# A minibinder against a VOC family protein

The binder covers a helix, the neighboring strands and their connecting loops on a VOC family protein from the Terrabacteria group. This surface mixes exposed hydrophobic side chains with charged residues and accessible backbone groups. All structures and binding outcomes described here are computed, and none has been tested experimentally.

Target sequence: MKFEHTAYNVPQPDRQAAWYIAHLGMVMIRLGGGPTNIHFVGEPGGRFVLEFYNNPNGPLPDYAGISVWTQHVAFTSADLKADRDRLVAAGGKADGDLITLPSGDATVFVRDPWGLAIQLIQRLKPLV

Starting binder, 64 residues in three helices: SKALKEVVELLMDLYKNIDKMSDEEYEKTRKKLEKAKKKFYKDGKYSDKSEDAILRALKEFKKQ

Computed backbone of the complex, before any changes:
């Protein structure tokens, strides 16, 4: 077996997918058309795939009410403040200040327009 | 094909206007996109070739 994707039940899967493509460098991996309006976005080459769908079999979580330390998706950043400010200008919302982690890596959190926590992380040494 | 072109154009419109689109404008685009996708997948079969064509067209758009 291989890791494939993580899934998020959201009210506007196509709109949210478009935002990640436009502002976080993702590409469409698969275009959905079924009743749940599934959209798969990921890095070029299909690594690190996110699934957005509107699935009535589950609730729509209040993502903005979930702590950034409980749930987030992470993207690397070469300039945390510039990327935070850019995502906020694109309709995101800053959540807290720049932080230095015990590892020495720097991070800041931004929520997307639907409340999902995004971690921007500037690592001293690449994770992958 | 005409159906493929319509899907690609609506997706490009969504991407170009994601930051400027009102809720009303989004809903109009979403309905058009759903209708165009149904035409493109009319016989109910998902096709790897059809998806590849859409993804290639979107990739060329992002190069601009």
């Amino acid at each position: 077996m291989k890791f494939e994707h993580t899934a998020y039940n959201v009210p506007q899967p196509d709109r949210q997918a478009a935002w990640y493509i436009a502002h976080l460098g993702m590409v469409m991996i698969r275009l959905g058309g079924g009743p749940t309006n599934i959209h798969f976005v990921g890095e070029p080459g299909g690594r690190f795939v996110l699934e957005f769908y509107n699935n009535p079999n589950g609730p729509l979580p209040d993502y903005a009410g979930i702590s950034v330390w409980t749930q987030h998706v992470a993207f690397t950043s070469a300039d945390l403040k510039a990327d935070r400010d850019r995502l906020v200008a694109a309709g995101g919302k800053a959540d807290g200040d720049l932080i230095t982690l015990p590892s020495g890596d720097a991070t800041v959190f931004v929520r997307d327009p639907w409340g999902l926590a995004i971690q921007l992380i500037q690592r001293l040494k690449p994770l992958v | 094909s005409k159906a493929l072109k319509e899907v690609v154009e609506l997706l490009m419109d969504l991407y170009k206007n994601i930051d400027k689109m009102s809720d009303e404008e989004y809903e109009k685009t979403r309905k058009k996109l759903e209708k165009a996708k149904k035409k493109f997948y009319k016989d109910g079969k998902y096709s790897d070739k059809s998806e590849d064509a859409i993804l290639r067209a979107l990739k060329e758009f992002k190069k601009q």

Each mutant of the binder is compared with the template, the best design so far. Mutations carry forward only when a mutant becomes the template.

## Mutant 1

Predicted binding after Y to F at position 41 and D to A at position 52 is improved, making this the template. Loop residue Y41 only grazes target L31, and F41 has no stable partner, nor does either residue at position 52. Binder L55 gains contact with target R30, but the contacts do not clearly explain the improvement.

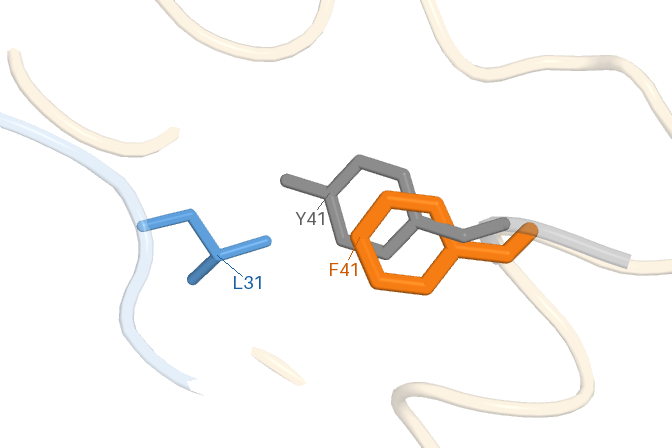
Y to F at position 41 is shown near target L31, with the old side chain gray, the new one orange and the target residue blue. These views use one predicted model apiece and draw its polar contacts as dashes; the text counts only contacts that most of the models share.

## Mutant 2

With E to D at position 34 and K to L at position 37, the complex is predicted to form less readily. Position 37 trades a hydrogen bond to the target G32 backbone for packing against target L31, while position 34 stays unengaged. A polar residue may suit position 37 better, although neither mutation is isolated.

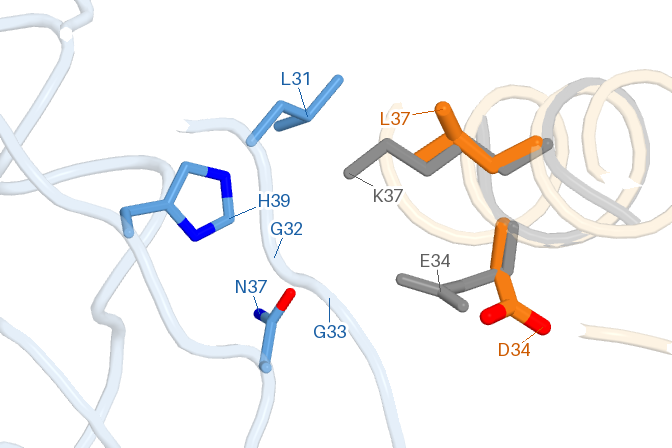
K to L at position 37 and E to D at position 34 appear with target L31, G32 and N37.

## Mutant 3

Changing R to V at position 30 and E to K at position 34 seems to hurt predicted binding. The original residues scarcely engage the target, with binder R30 just brushing target D14. The mutant cannot be placed reliably, so the cause remains unclear.

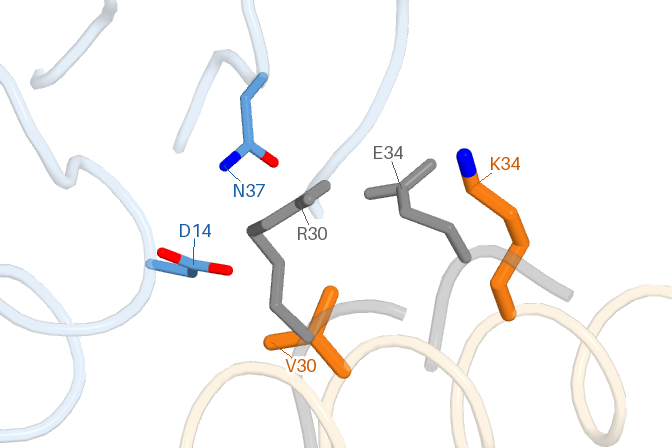
R to V at position 30 and E to K at position 34 appear with target D14 and N37.

## Mutant 4

Were the binder to take on F to Y at position 41 and K to E at position 62, a large loss of binding would be expected. Template K62 rests against target I21 and hydrogen-bonds to its backbone. Glutamate may be repelled by backbone oxygens there, but no dependable model of the complex emerges.

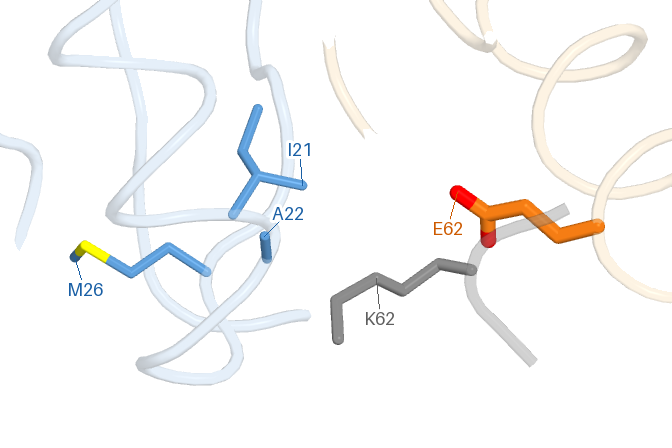
K to E at position 62 is overlaid on the template's pose near target I21, A22 and M26.

## Mutant 5

The mutant with K to E at position 37 and K to A at position 62 is judged about equivalent to the template in computed binding. Both lysines' hydrogen bonds to the target backbone disappear, suggesting neither is essential. Binder R30 may compensate through a new salt bridge to target D14 and a hydrogen bond to target N37.

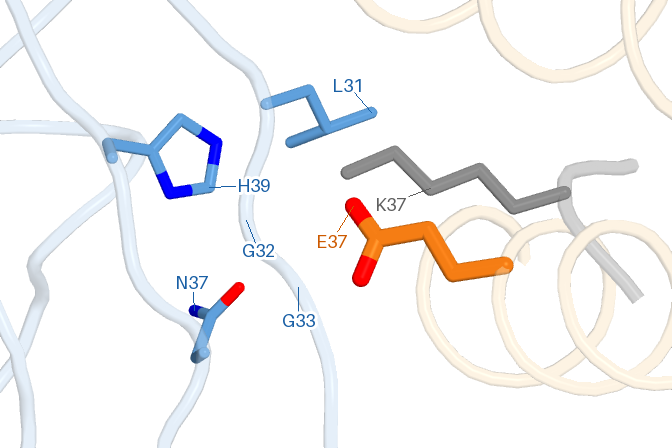
K to E at position 37 is shown with target L31, G33 and N37.

## Mutant 6

Under I to W at position 18 and D to W at position 23, predicted binding is far worse. Template I18 lies against target R15, A18 and W19, while binder D23 pairs with the charge of R15. Tryptophan cannot form that salt bridge and may crowd the helix, though the mutant's placement is uncertain.

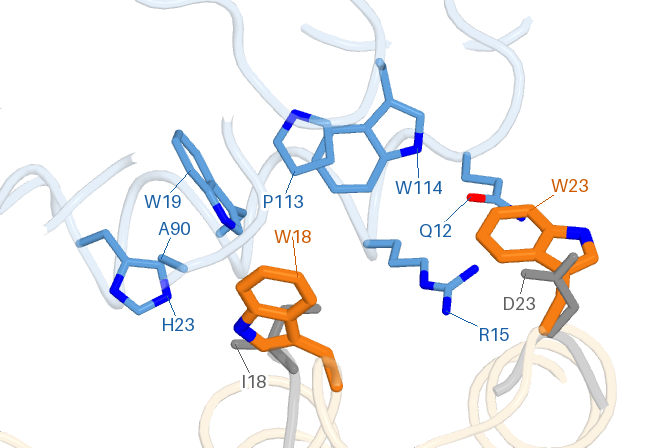
I to W at position 18 and D to W at position 23 are overlaid on the template's pose near target R15, W19 and H23.

## Mutant 7

Modeled binding after E to P at position 51 and L to I at position 55 is improved, and this becomes the template. P51 still touches target R30 but loses the hydrogen bond to the target L31 backbone. I55 keeps target M28 and exchanges R30 for I29. Binder F41 now meets target G32 and G33, and binder K37 bonds to target N37, gains that may outweigh the lost bond.

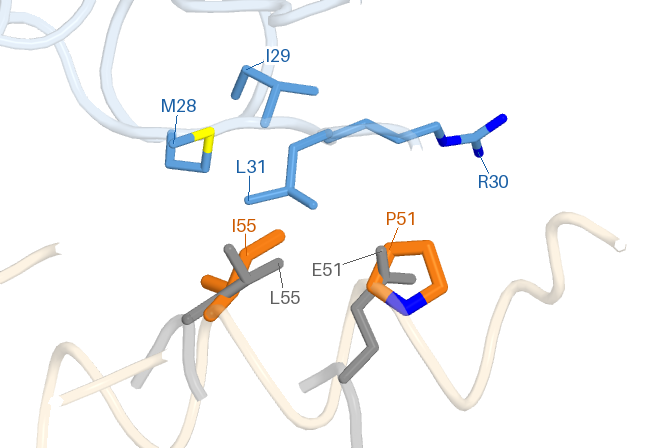
L to I at position 55 and E to P at position 51 appear with target M28 through L31.

## Mutant 8

With L to I at position 14 and I to L at position 55, the complex is predicted to form far less readily. Template L14 contacts target D14 and A18, and I55 contacts target M28 and I29. The mutant has no reliable placement, and since earlier templates accommodate L55, these contacts leave the loss unexplained.

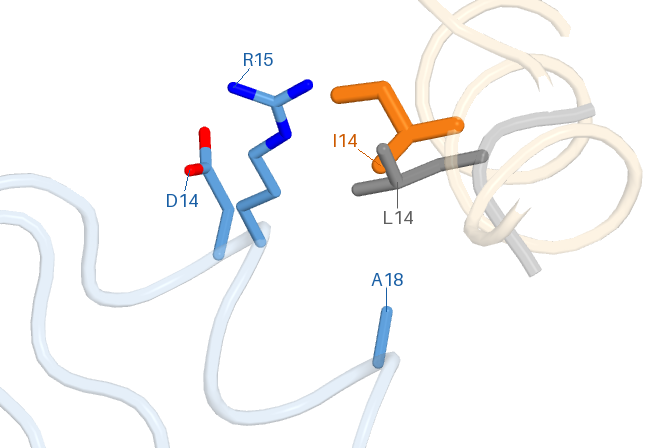
L to I at position 14 is shown with target D14, R15 and A18.

## Mutant 9

Changing L to I at position 14 and P to E at position 51 seems to help predicted binding, giving a new template. I14 only skims the target helix. E51 forms a salt bridge with target R30 and regains its bond to the L31 backbone.

Binder G44 and Y46 also form backbone-to-backbone hydrogen bonds with target G34 and G32, respectively, plausibly anchoring the loop, while binder K37 releases G32. Because mutant 8 also carries I14, the outcome appears to depend on the accompanying residues at positions 51 and 55.

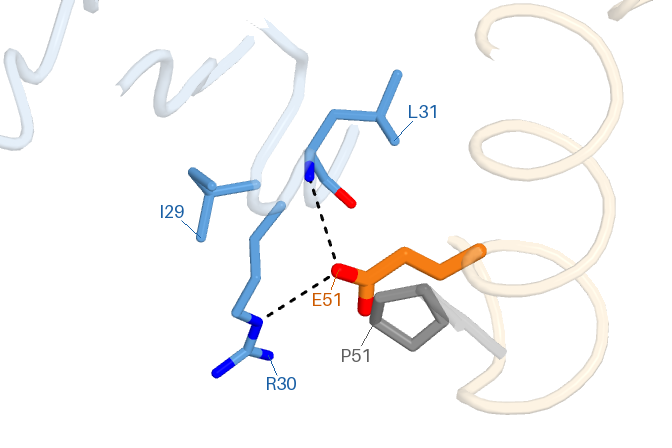
P to E at position 51 is shown with target I29, R30 and L31.

## Mutant 10

Were the binder to adopt D to E at position 13 and K to N at position 59, predicted binding would fall sharply. Neither original residue holds a stable target contact, and the mutant's position is unresolved, so the interface offers no explanation.

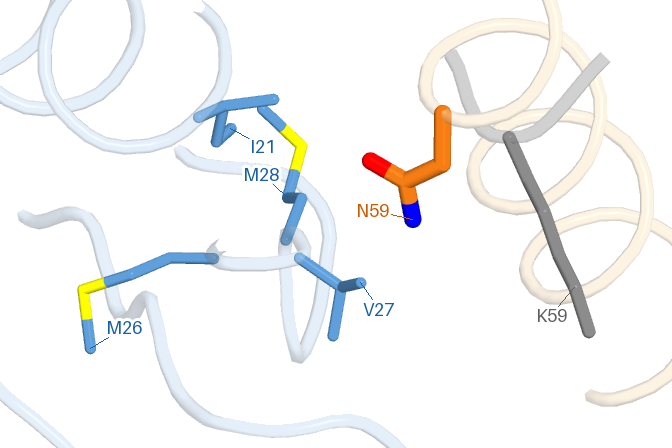
K to N at position 59 is shown with target I21, M26, V27 and M28.

## Mutant 11

The mutant with I to E at position 18 and E to G at position 34 is judged far worse in computed binding, and yields no trustworthy complex. Glutamate would put a charge where I18 meets the nonpolar target A18 and W19. Binder E34 merely grazes target N37, but glycine could destabilize the second helix.

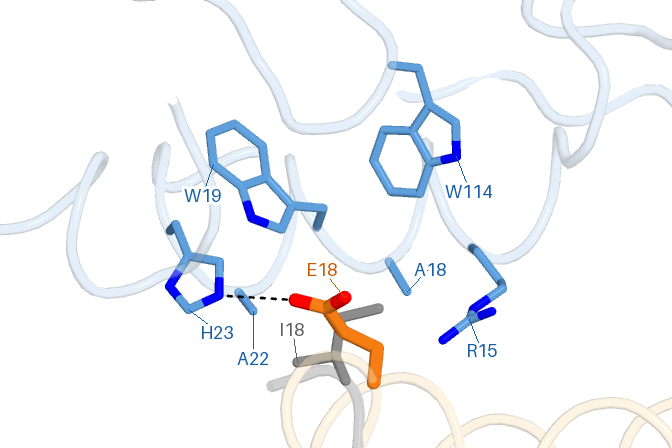
I to E at position 18 is shown with target R15, A18 and W19.

## Mutant 12

Under Y to Q at position 15 and E to D at position 34, modeled binding is much worse. Y15 covers target A18 and I21, whereas Q15 reaches only A18, and D34 has no stable partner. The loop's backbone bonds to target G32 and G34 also vanish. Losing the aromatic ring over this hydrophobic patch plausibly contributes.

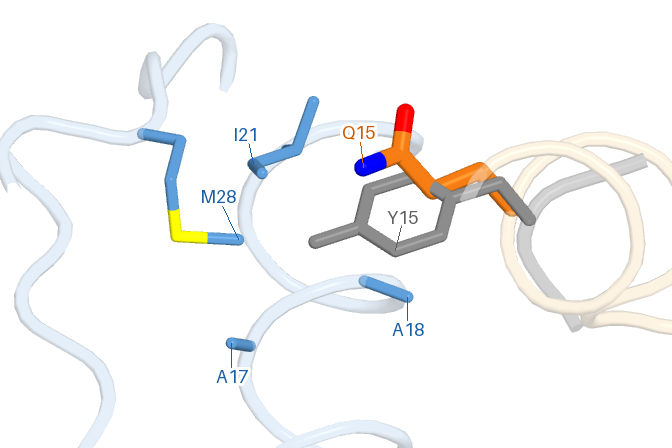
Y to Q at position 15 is shown with target A18, I21 and M28.

## Mutant 13

Predicted binding after I to E at position 14 and D to G at position 23 is greatly reduced. No clear bound arrangement emerges, but the chemistry suggests two penalties. E14 would sit near the like-charged target D14, and G23 cannot keep the salt bridge to target R15.

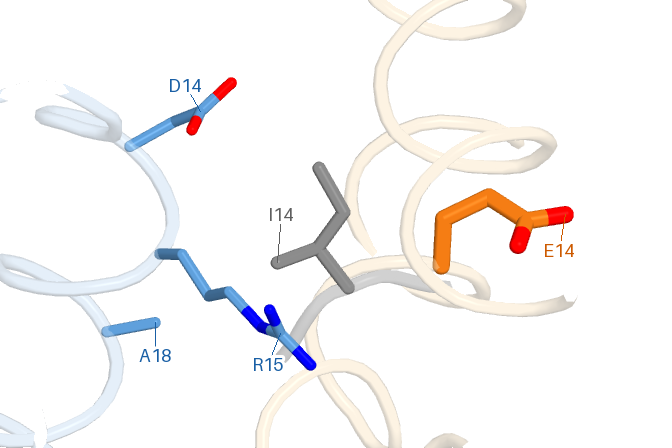
I to E at position 14 is overlaid on the template's pose near target D14, R15 and A18.

## Mutant 14

With E to Y at position 34 and Y to V at position 46, the complex is expected to form far less readily. Template E34 is peripheral, whereas Y46 lies along target L31, G32 and G33 and pairs with the G32 backbone. The shorter, branched valine may not sustain this arrangement, although the mutant's geometry is uncertain.

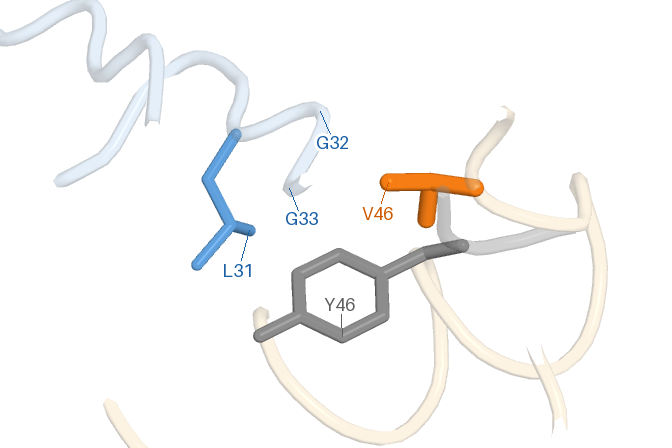
Y to V at position 46 is overlaid on the template's pose near target L31, G32 and G33.

## Mutant 15

Changing D to Y at position 19 and I to V at position 55 seems to hurt predicted binding severely. Y19 keeps the hydrogen bond to target H23 and spreads across the target helix, while position 55 moves from target L31 to R30. The binder shifts, drawing its Y15 off target A18 and I21 and its I18 off target A18. The new contacts may thus displace more valuable ones.

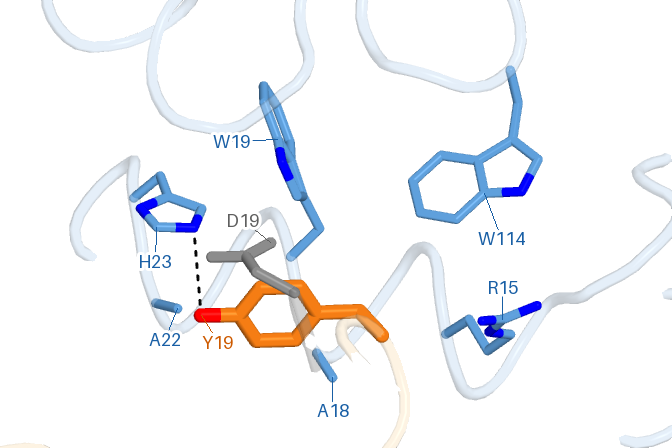
D to Y at position 19 appears near target W19, A22 and H23, with the template overlaid on the new pose.

## Mutant 16

Were the binder to carry Y to Q at position 15 and K to A at position 63, a large loss of binding would be predicted. Position 63 makes no stable contact either way. Q15 retains target A18 and I21, yet the loop's backbone bonds again disappear. The parallel with mutant 12 implicates the loss of Y15 without isolating it.

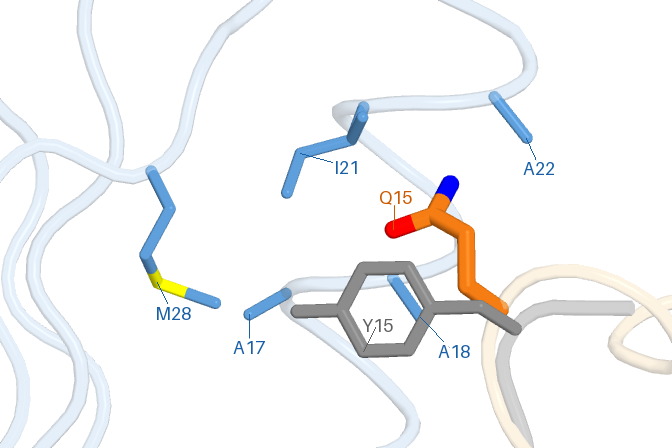
Y to Q at position 15 is shown with target A18, I21 and A22.

## Mutant 17

Under Y to I at position 26 and K to Y at position 62, computed binding is far worse, with no reliable placement. Template Y26 lies against target Q12, D14 and R15 and hydrogen-bonds to D14, which an isoleucine side chain cannot do. Template K62 bonds to the backbone of target I21 and M26, but its replacement is tolerated in mutant 5, making position 26 the likelier cause.

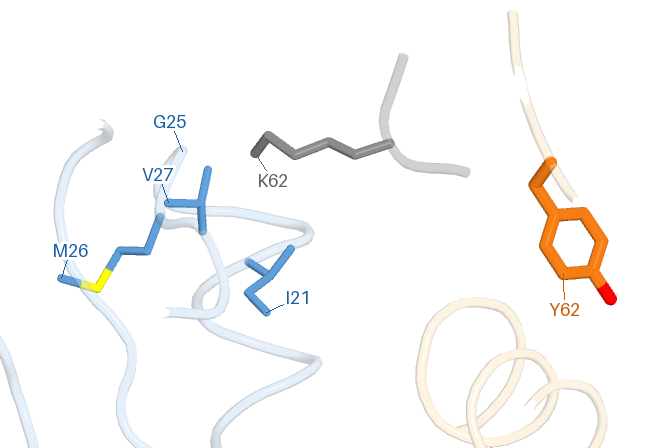
K to Y at position 62 is overlaid on the template's pose near target I21, M26 and V27.

## What the predictions favor

Mutant 9 is the best design, with far better predicted binding than the start. It carries L to I at position 14, Y to F at position 41, D to A at position 52 and L to I at position 55.

Final sequence: SKALKEVVELLMDIYKNIDKMSDEEYEKTRKKLEKAKKKFFKDGKYSDKSEAAIIRALKEFKKQ

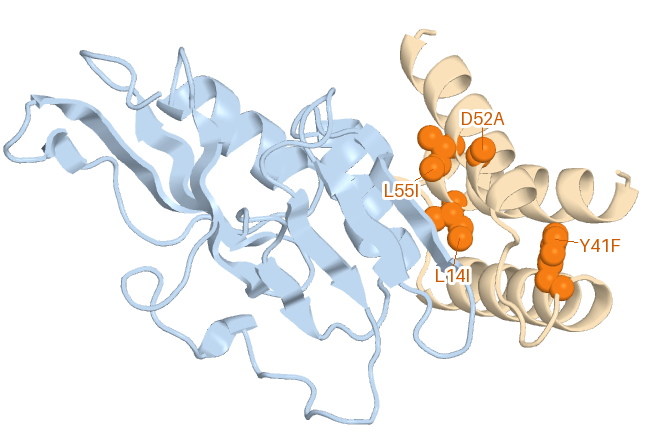
The final complex shows the target in pale blue and the binder in pale orange, with side chains that differ from the start as orange spheres.

Because mutations come in pairs, individual preferences are inferences. Along the target helix, the predictions favor a binder with aromatic Y15 and aliphatic I18 over the hydrophobic patch, acidic D23 opposite target R15, Y26 bonding to target D14, and compact, polar D19 beside target H23.

Along the target strand, they favor acidic E51 opposite target R30 and hydrophobic I54, I55 and L58 over target L31 and M28. The binder loop bearing G44 and Y46 pairs with the target's glycine-rich backbone, while binder K37 and K62 appear more replaceable.

The predictions argue against bulky residues at binder positions 18, 19 and 23, acids at 14 and 18, removal of the charge at 23, and loss of the tyrosines at 15, 26 and 46.